# Side-chain swaps in a minibinder for an ACT domain-containing protein

The target is an ACT domain-containing protein from Deferribacterales.

Target sequence, possibly a single domain of the protein: MKKNYYALTFISEDRPGIVAKVSKILYENNFNIEDSSSTLLRGFFSMILIVSCSEDYKINKIKKKFAPLVKELGMAISVRKIDKLKTLPSGETYVISVYGADKPGIVFKVADFLANNEINIVDLQTKVAGSDEKPVYIMVLEVIIPEDFKNKNWSEELKEIAKNINTDISIRHIETYEL

Starting minibinder, 73 residues: SNMRLIIRKLFELVEYLYENAKNEEEAERLTAQQKREIEEAGIGFTEKEIKVAFALMKDVMEYVKKFLKEINQ

In silico complex, binder last:
Amino acid sequence: MKKNYYALTFISEDRPGIVAKVSKILYENNFNIEDSSSTLLRGFFSMILIVSCSEDYKINKIKKKFAPLVKELGMAISVRKIDKLKTLPSGETYVISVYGADKPGIVFKVADFLANNEINIVDLQTKVAGSDEKPVYIMVLEVIIPEDFKNKNWSEELKEIAKNINTDISIRHIETYEL
Amino acid sequence: SNMRLIIRKLFELVEYLYENAKNEEEAERLTAQQKREIEEAGIGFTEKEIKVAFALMKDVMEYVKKFLKEINQ
């Protein structure tokens, strides 16, 4: 039987019961949750869901099913149809850690380099620690380097970028592990 | 994913060291305590994931040591 896949995103101020309310609407409308990820950042809730169903919905029909909840909770919602499910790219996993003072553009300059080299960012997390007067900025990225990667000097080039923005960087290979 | 949890533990360590460590010796002691907690928790972490976590904590410690020298001047 053919399945139709959709990516749903939700953002709102955090409060108890958001997941239950979203999942209730999905259940009532015969969606299956294939994958999910949610996070809470500074009092804001966000969630991305990959869902499937047998019916081929127009995006607006799905949005309408959530309209009452969106209004009740003040949510922002997006819906996209997925033509083909993608898995993570194959290749070698690396963890990149960047440390320094809270400088504008650190995230952009590192991410721009990675994008120009077609290196996928699997996860990016940042933290500002310390005081308002002496902040410590920390960024950790998980990336995948394809097996047939052409630029074999990518790590040295990234270290040059880190040096130019006065940050400390480490780049560590993670051996493959079984799931 | 386990990497997300490892990174959150790393961020907790950074905040903890910044707030509590007064010198390099104390920073090393507090970091060692956190390493033991990760090993004892055990759940969901492979040996390779623990090795990565410890490597990241070593990198953080090197950065914190630089910062502590500046404060103790």
């Amino acid at each position: 039987m053919k399945k139709n896949y959709y990516a749903l995103t939700f953002i709102s101020e955090d409060r108890p019961g958001i997941v239950a309310k979203v999942s209730k609407i999905l259940y009532e409308n015969n969606f299956n949750i294939e994958d999910s990820s949610s996070t809470l950042l500074r009092g804001f809730f966000s969630m991305i869901l990959i869902v499937s169903c047998s019916e081929d919905y127009k995006i607006n029909k799905i949005k309408k099913k959530f309209a009452p909840l969106v209004k009740e909770l003040g949510m922002a919602i997006s819906v996209r149809k997925i033509d083909k499910l993608k898995t993570l790219p194959s290749g070698e996993t690396y963890v990149i850690s960047v440390y320094g003072a809270d400088k504008p553009g650190i995230v952009f300059k590192v991410a721009d380099f990675l994008a120009n080299n077609e290196i996928n960012i699997v996860d990016l997390q940042t933290k500002v620690a310390g005081s308002d007067e002496k902040p410590v900025y920390i960024m950790v990225l998980e990336v995948i380097i394809p097996e047939d990667f052409k630029n074999k000097n990518w790590s040295e080039e990234l270290k040059e970028i880190a040096k130019n923005i006065n940050t400390d960087i480490s780049i560590r290979h993670i051996e493959t592990y079984e799931l | 994913s386990n990497m997300r949890l490892i990174i959150r533990k790393l961020f907790e360590l950074v905040e903890y060291l910044y707030e509590n460590a007064k010198n390099e010796e104390e920073a090393e002691r507090l970091t060692a305590q956190q390493k033991r907690e990760i090993e004892e928790a055990g759940i969901g972490f492979t040996e390779k994931e623990i090795k990565v976590a410890f490597a990241l904590m070593k990198d953080v410690m090197e950065y914190v040591k630089k910062f502590l020298k500046e404060i103790n001047q």

Every structure here is computed, and every binding outcome is inferred from those models rather than measured.

## 1. D59G

In the starting design, D59 on the binder's third helix rests against target S170, hydrogen bonds to it and forms a salt bridge with target R172. What happens when glycine replaces it?

Prediction: The swap is expected to hurt, so the starting design stays. The mutant cannot be placed on the target with confidence, leaving its contacts unknown. Losing the aspartate's polar interactions is a plausible cause.

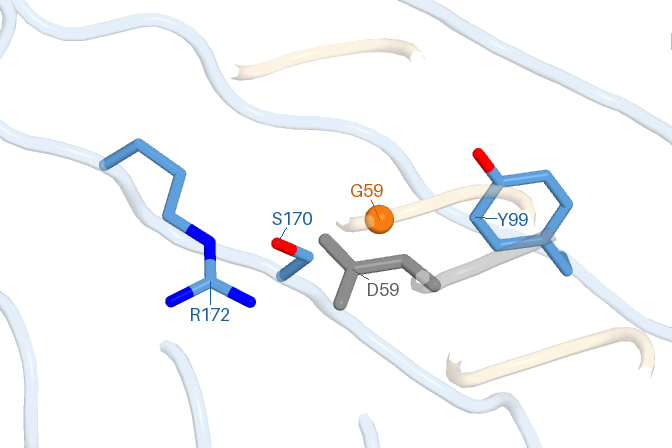
Binder swap D59G, with the old side chain in gray, the new residue in orange and target Y99, S170 and R172 in blue. The close-ups each come from a single predicted structure, whose polar contacts are dashed; a bond that most other predictions lack is treated as absent in the text.

## 2. Y63A

One turn along the same helix, binder Y63 lies against target Y99, G100, V136 and D168. How does the design respond to trimming it to alanine?

Prediction: The modelled interface holds about level, and the swap is not kept. A63 touches only target Y99, which suggests that the ring's other contacts add little net benefit.

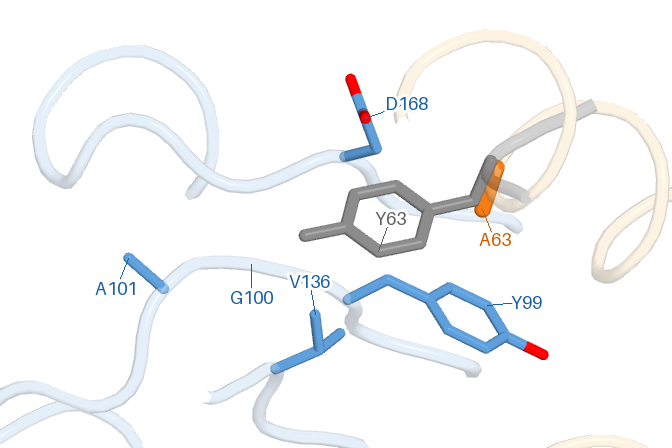
Binder swap Y63A with target Y99, G100, V136 and D168.

## 3. K58Y

Binder K58, also on helix 3, has no lasting contact with the target. Does a tyrosine here make a difference?

Prediction: The modelled interface improves, making this mutant the best design so far. Y58 only grazes target R172, while binder Y63 loses touch with target G100. Removing a positive charge near an arginine may be favorable, but the contacts do not clearly explain the gain.

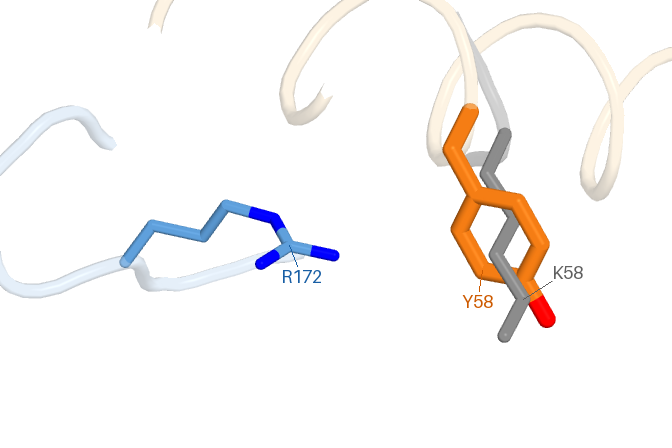
Binder swap K58Y with target R172.

## 4. L10V

On helix 1, binder L10 just brushes target V140. What does the shorter valine do in its place?

Prediction: Little change is expected, and leucine stays. V10 makes no consistent contact with the target, so the leucine's light touch probably contributes little.

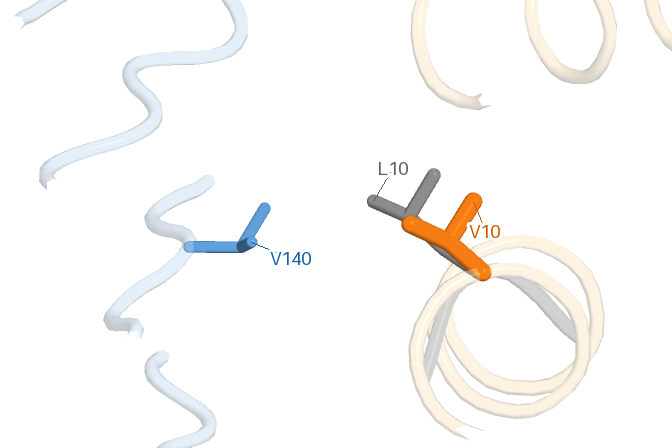
Binder swap L10V with target V140.

## 5. Y63I

In the best design so far, binder Y63 meets target Y99, V136 and D168. How does isoleucine compare?

Prediction: This swap is expected to hurt and is dropped. I63 keeps target Y99 and D168 but loses V136. Alanine also lost that contact without a penalty, so the cause may instead be isoleucine's branching near the backbone, which could fit this spot awkwardly.

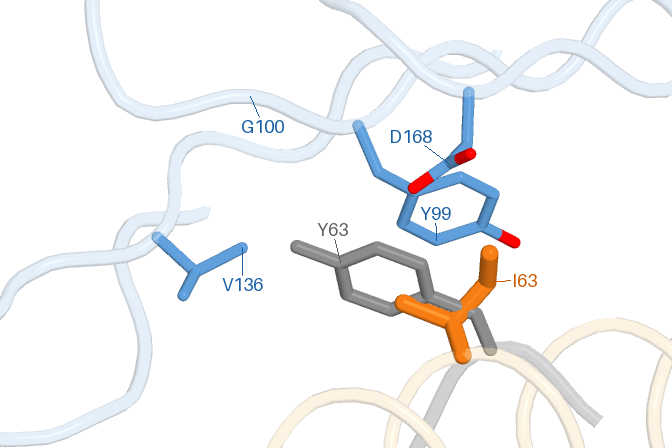
Binder swap Y63I with target Y99, G100, V136 and D168.

## 6. V60G

Binder V60, on helix 3, presses against target Y99. What follows if its side chain is removed?

Prediction: Glycine is expected to help, and V60G joins K58Y in the best design so far. The backbone at G60 now hydrogen bonds to target Y99, while binder R4 loses its packing against target D123. Glycine usually costs a helix some stability, but here it may give the target's tyrosine room to reach the main chain.

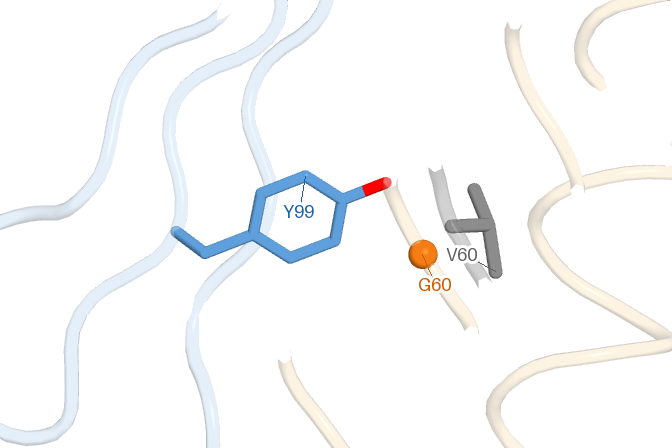
Binder swap V60G with target Y99.

## 7. Y63R

Binder Y63 still sits against target Y99, V136 and the acidic D168. What does a positively charged arginine do here?

Prediction: The outcome is about even, so tyrosine remains. R63 touches target Y99 and forms a salt bridge with D168, but misses V136. Elsewhere, binder R4 and V14 gain packing against target D123 and Y99, respectively, and binder G60 loses its hydrogen bond. The gains and losses may cancel.

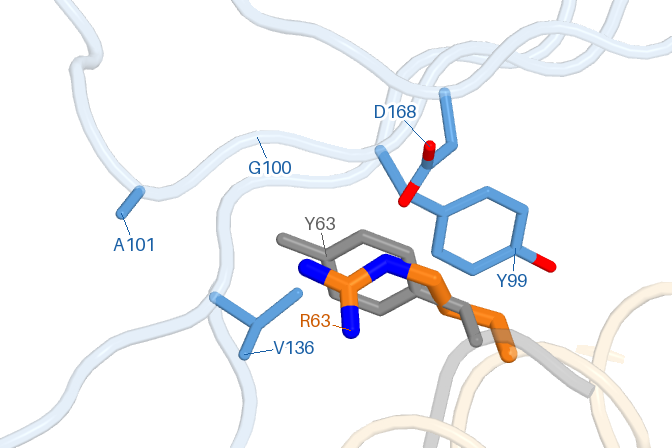
Binder swap Y63R with target Y99, G100, V136 and D168.

## 8. D59I

Binder D59 retains its hydrogen bond to target S170 and its salt bridge to target R172. How does a hydrophobic isoleucine fare between them?

Prediction: The modelled interface deteriorates sharply, and aspartate stays. I59 still rests on target S170 but makes neither polar interaction, and the bond from binder G60 to target Y99 also disappears. Together with the glycine mutant, this suggests that the site needs the carboxylate's chemistry more than it needs filling.

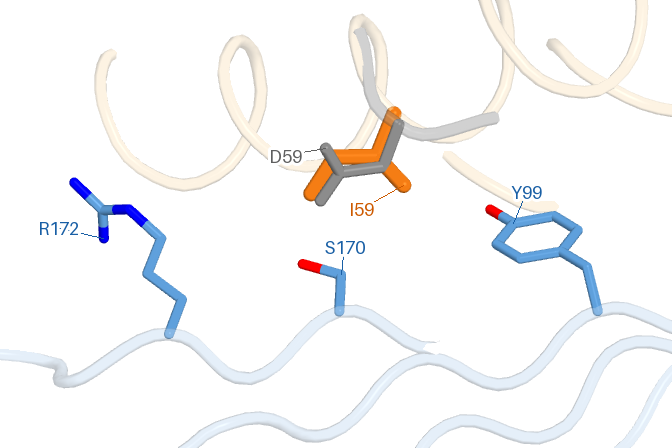
Binder swap D59I with target Y99, S170 and R172.

## 9. I7T

Binder I7, on helix 1, nestles against target Q125 and V140. Does a smaller, more polar threonine change matters?

Prediction: It is expected neither to help nor to hurt, and it is not carried forward. T7 touches the same target residues, perhaps because its branched shape resembles that of isoleucine.

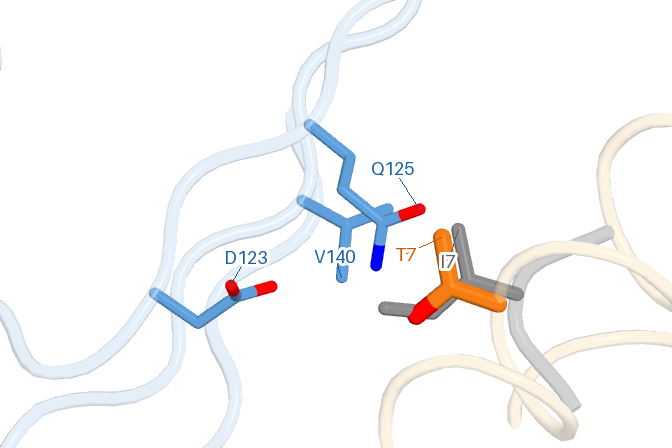
Binder swap I7T with target D123, Q125 and V140.

## 10. L10F

Binder L10 now makes glancing contact with target Y99 and V140. What comes of putting a larger, aromatic phenylalanine here?

Prediction: The modelled interface deteriorates, so leucine is retained. F10 settles against target Y99, I138 and V140, while binder M3 and Y18 pick up target E142 and A129, respectively. However, the hydrogen bonds from binder D59 to target S170 and from binder G60 to target Y99 are lost. The ring seems to gain its packing at the expense of helix 3's fit.

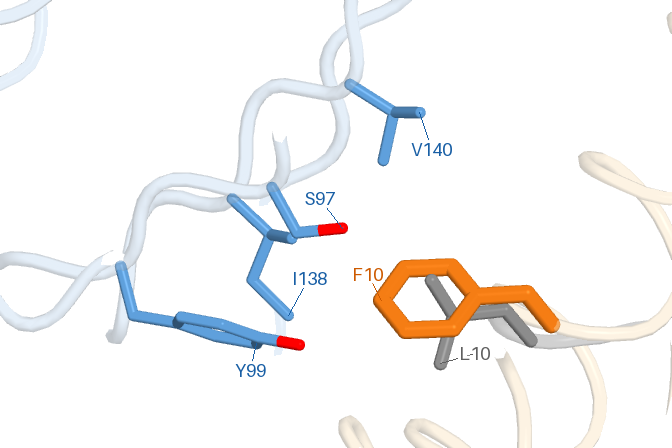
Binder swap L10F with target S97, Y99, I138 and V140.

## 11. R4H

Near the start of helix 1, binder R4 forms a salt bridge with target D123. What is the effect of histidine?

Prediction: The mutant is roughly level with the best design so far, which keeps its arginine. H4 leans on target D123 and hydrogen bonds to it, apparently making up for the missing salt bridge.

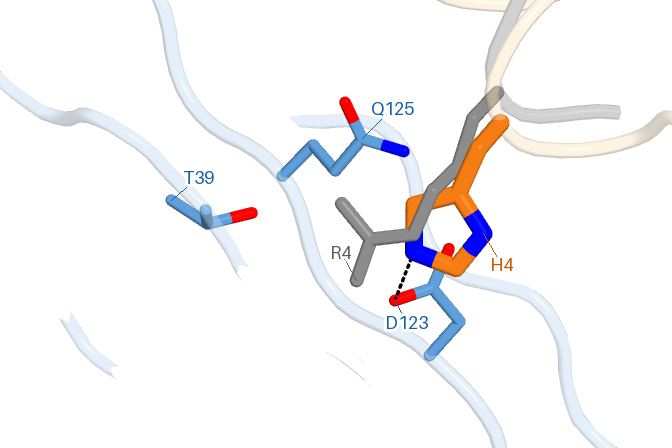
Binder swap R4H with target T39, D123 and Q125.

## 12. G60L

Binder G60 hydrogen bonds to target Y99 through its backbone. What happens when leucine takes this position?

Prediction: Leucine is expected to hurt, and glycine stays. The hydrogen bond is gone, L60 only skims target S97, I138 and V140, and the binder shifts. Its M3 moves from target V95 to E142, and its R4 gains contacts with target D123 and Q125. Binder V14 and D59 lose their packing against target I138 and S170, respectively. As with valine, bulk here probably obstructs the close approach to target Y99.

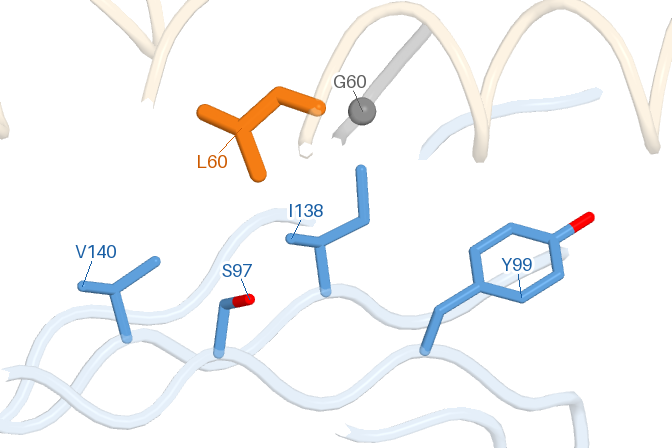
Binder swap G60L with target S97, Y99, I138 and V140.

## 13. K48E

Early in helix 3, binder K48 lies against Y177 in a target loop. Does reversing its charge matter?

Prediction: The modelled interface fares much the same, and the swap is left out. E48 has no persistent target contact, suggesting that the lysine's contribution at this edge is small.

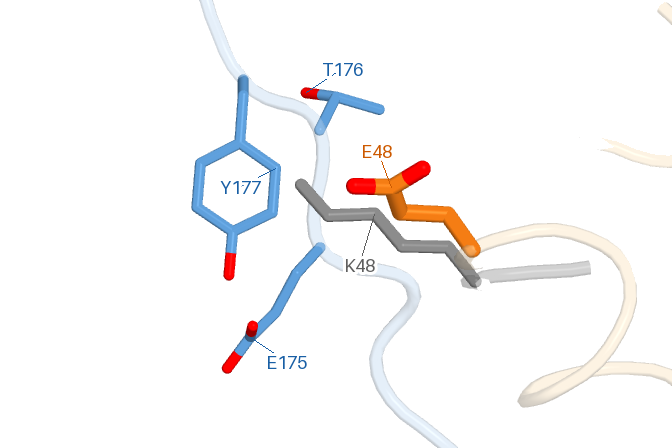
Binder swap K48E with target E175, T176 and Y177.

## 14. Y18L

Binder Y18, on helix 1, touches target G130 in a loop and V136 on a strand. How does leucine do in its place?

Prediction: The modelled interface improves, and Y18L is added to the best design so far. L18 contacts target A129 and V136. Nearer the binder's C terminus, F67 now reaches target V136 and I71 reaches target K134. The smaller side chain may let that end of the binder settle closer.

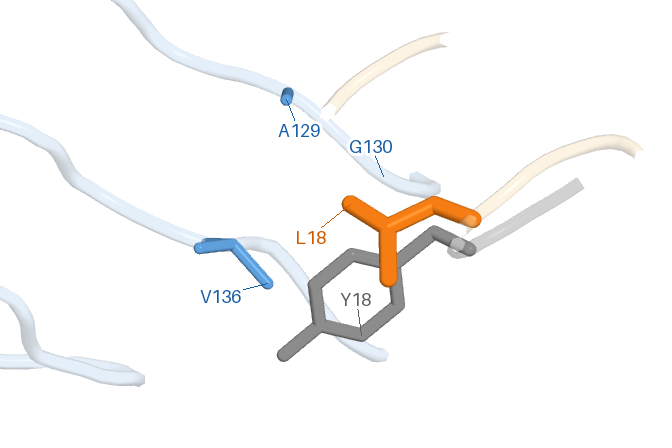
Binder swap Y18L with target A129, G130 and V136.

## 15. E47G

Binder E47, on helix 3, makes no regular contact with the target. What does glycine change?

Prediction: No appreciable effect is expected, and glutamate stays. G47 does not engage the target either, which fits a position outside the working interface.

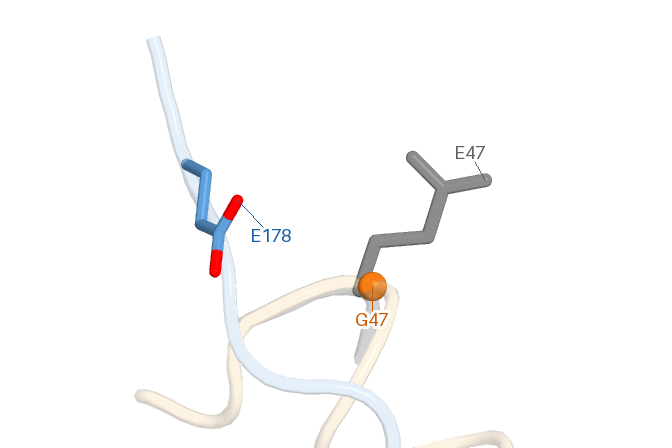
Binder swap E47G with target E178.

## The best design and what this target wants

The best design overall carries Y18L, K58Y and V60G. Its interface is confidently modelled and is predicted to be far better than that of the starting design.

Final sequence: SNMRLIIRKLFELVEYLLENAKNEEEAERLTAQQKREIEEAGIGFTEKEIKVAFALMYDGMEYVKKFLKEINQ

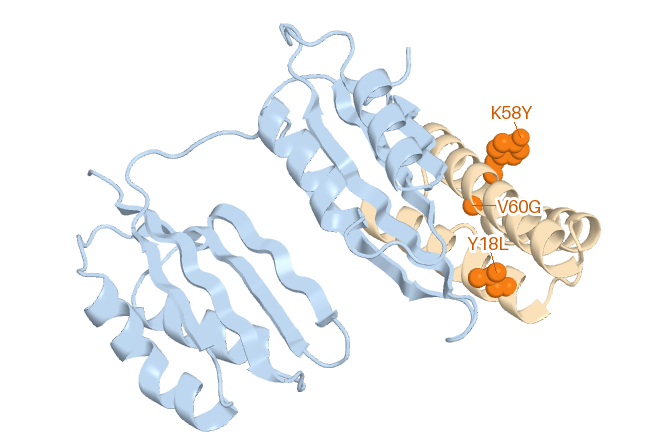
The final complex, with the target in pale blue, the binder in pale orange and the side chains that differ from the start as orange spheres.

The predictions favor a binder that lays helices 1 and 3 across the target's strands with a largely hydrophobic face. On helix 1, binder I7, F11 and V14 cover the patch around target Q125, I138 and V140, flanked by salt bridges from binder R4 to target D123 and from binder E15 to target K127. On helix 3, binder V52 and L56 meet target I174 and V95. Of these positions, only 4 and 7 were varied, tolerating histidine and threonine respectively, so the others are supported by contacts alone.

The clearest predicted preferences are for aspartate at binder position 59, pairing with target S170 and R172, and glycine at 60, leaving room for target Y99. Leucine is favored over tyrosine at 18, beside target A129 and V136, and tyrosine over lysine at 58, for less certain reasons. Position 63 accepts tyrosine, alanine or arginine, while 47 and 48 tolerate the swaps tried.

The models argue against glycine or isoleucine at binder position 59, valine or leucine at 60, isoleucine at 63 and phenylalanine at 10. Near target Y99 and S170, they favor preserving helix 3's close, hydrogen-bonded fit over adding hydrophobic bulk.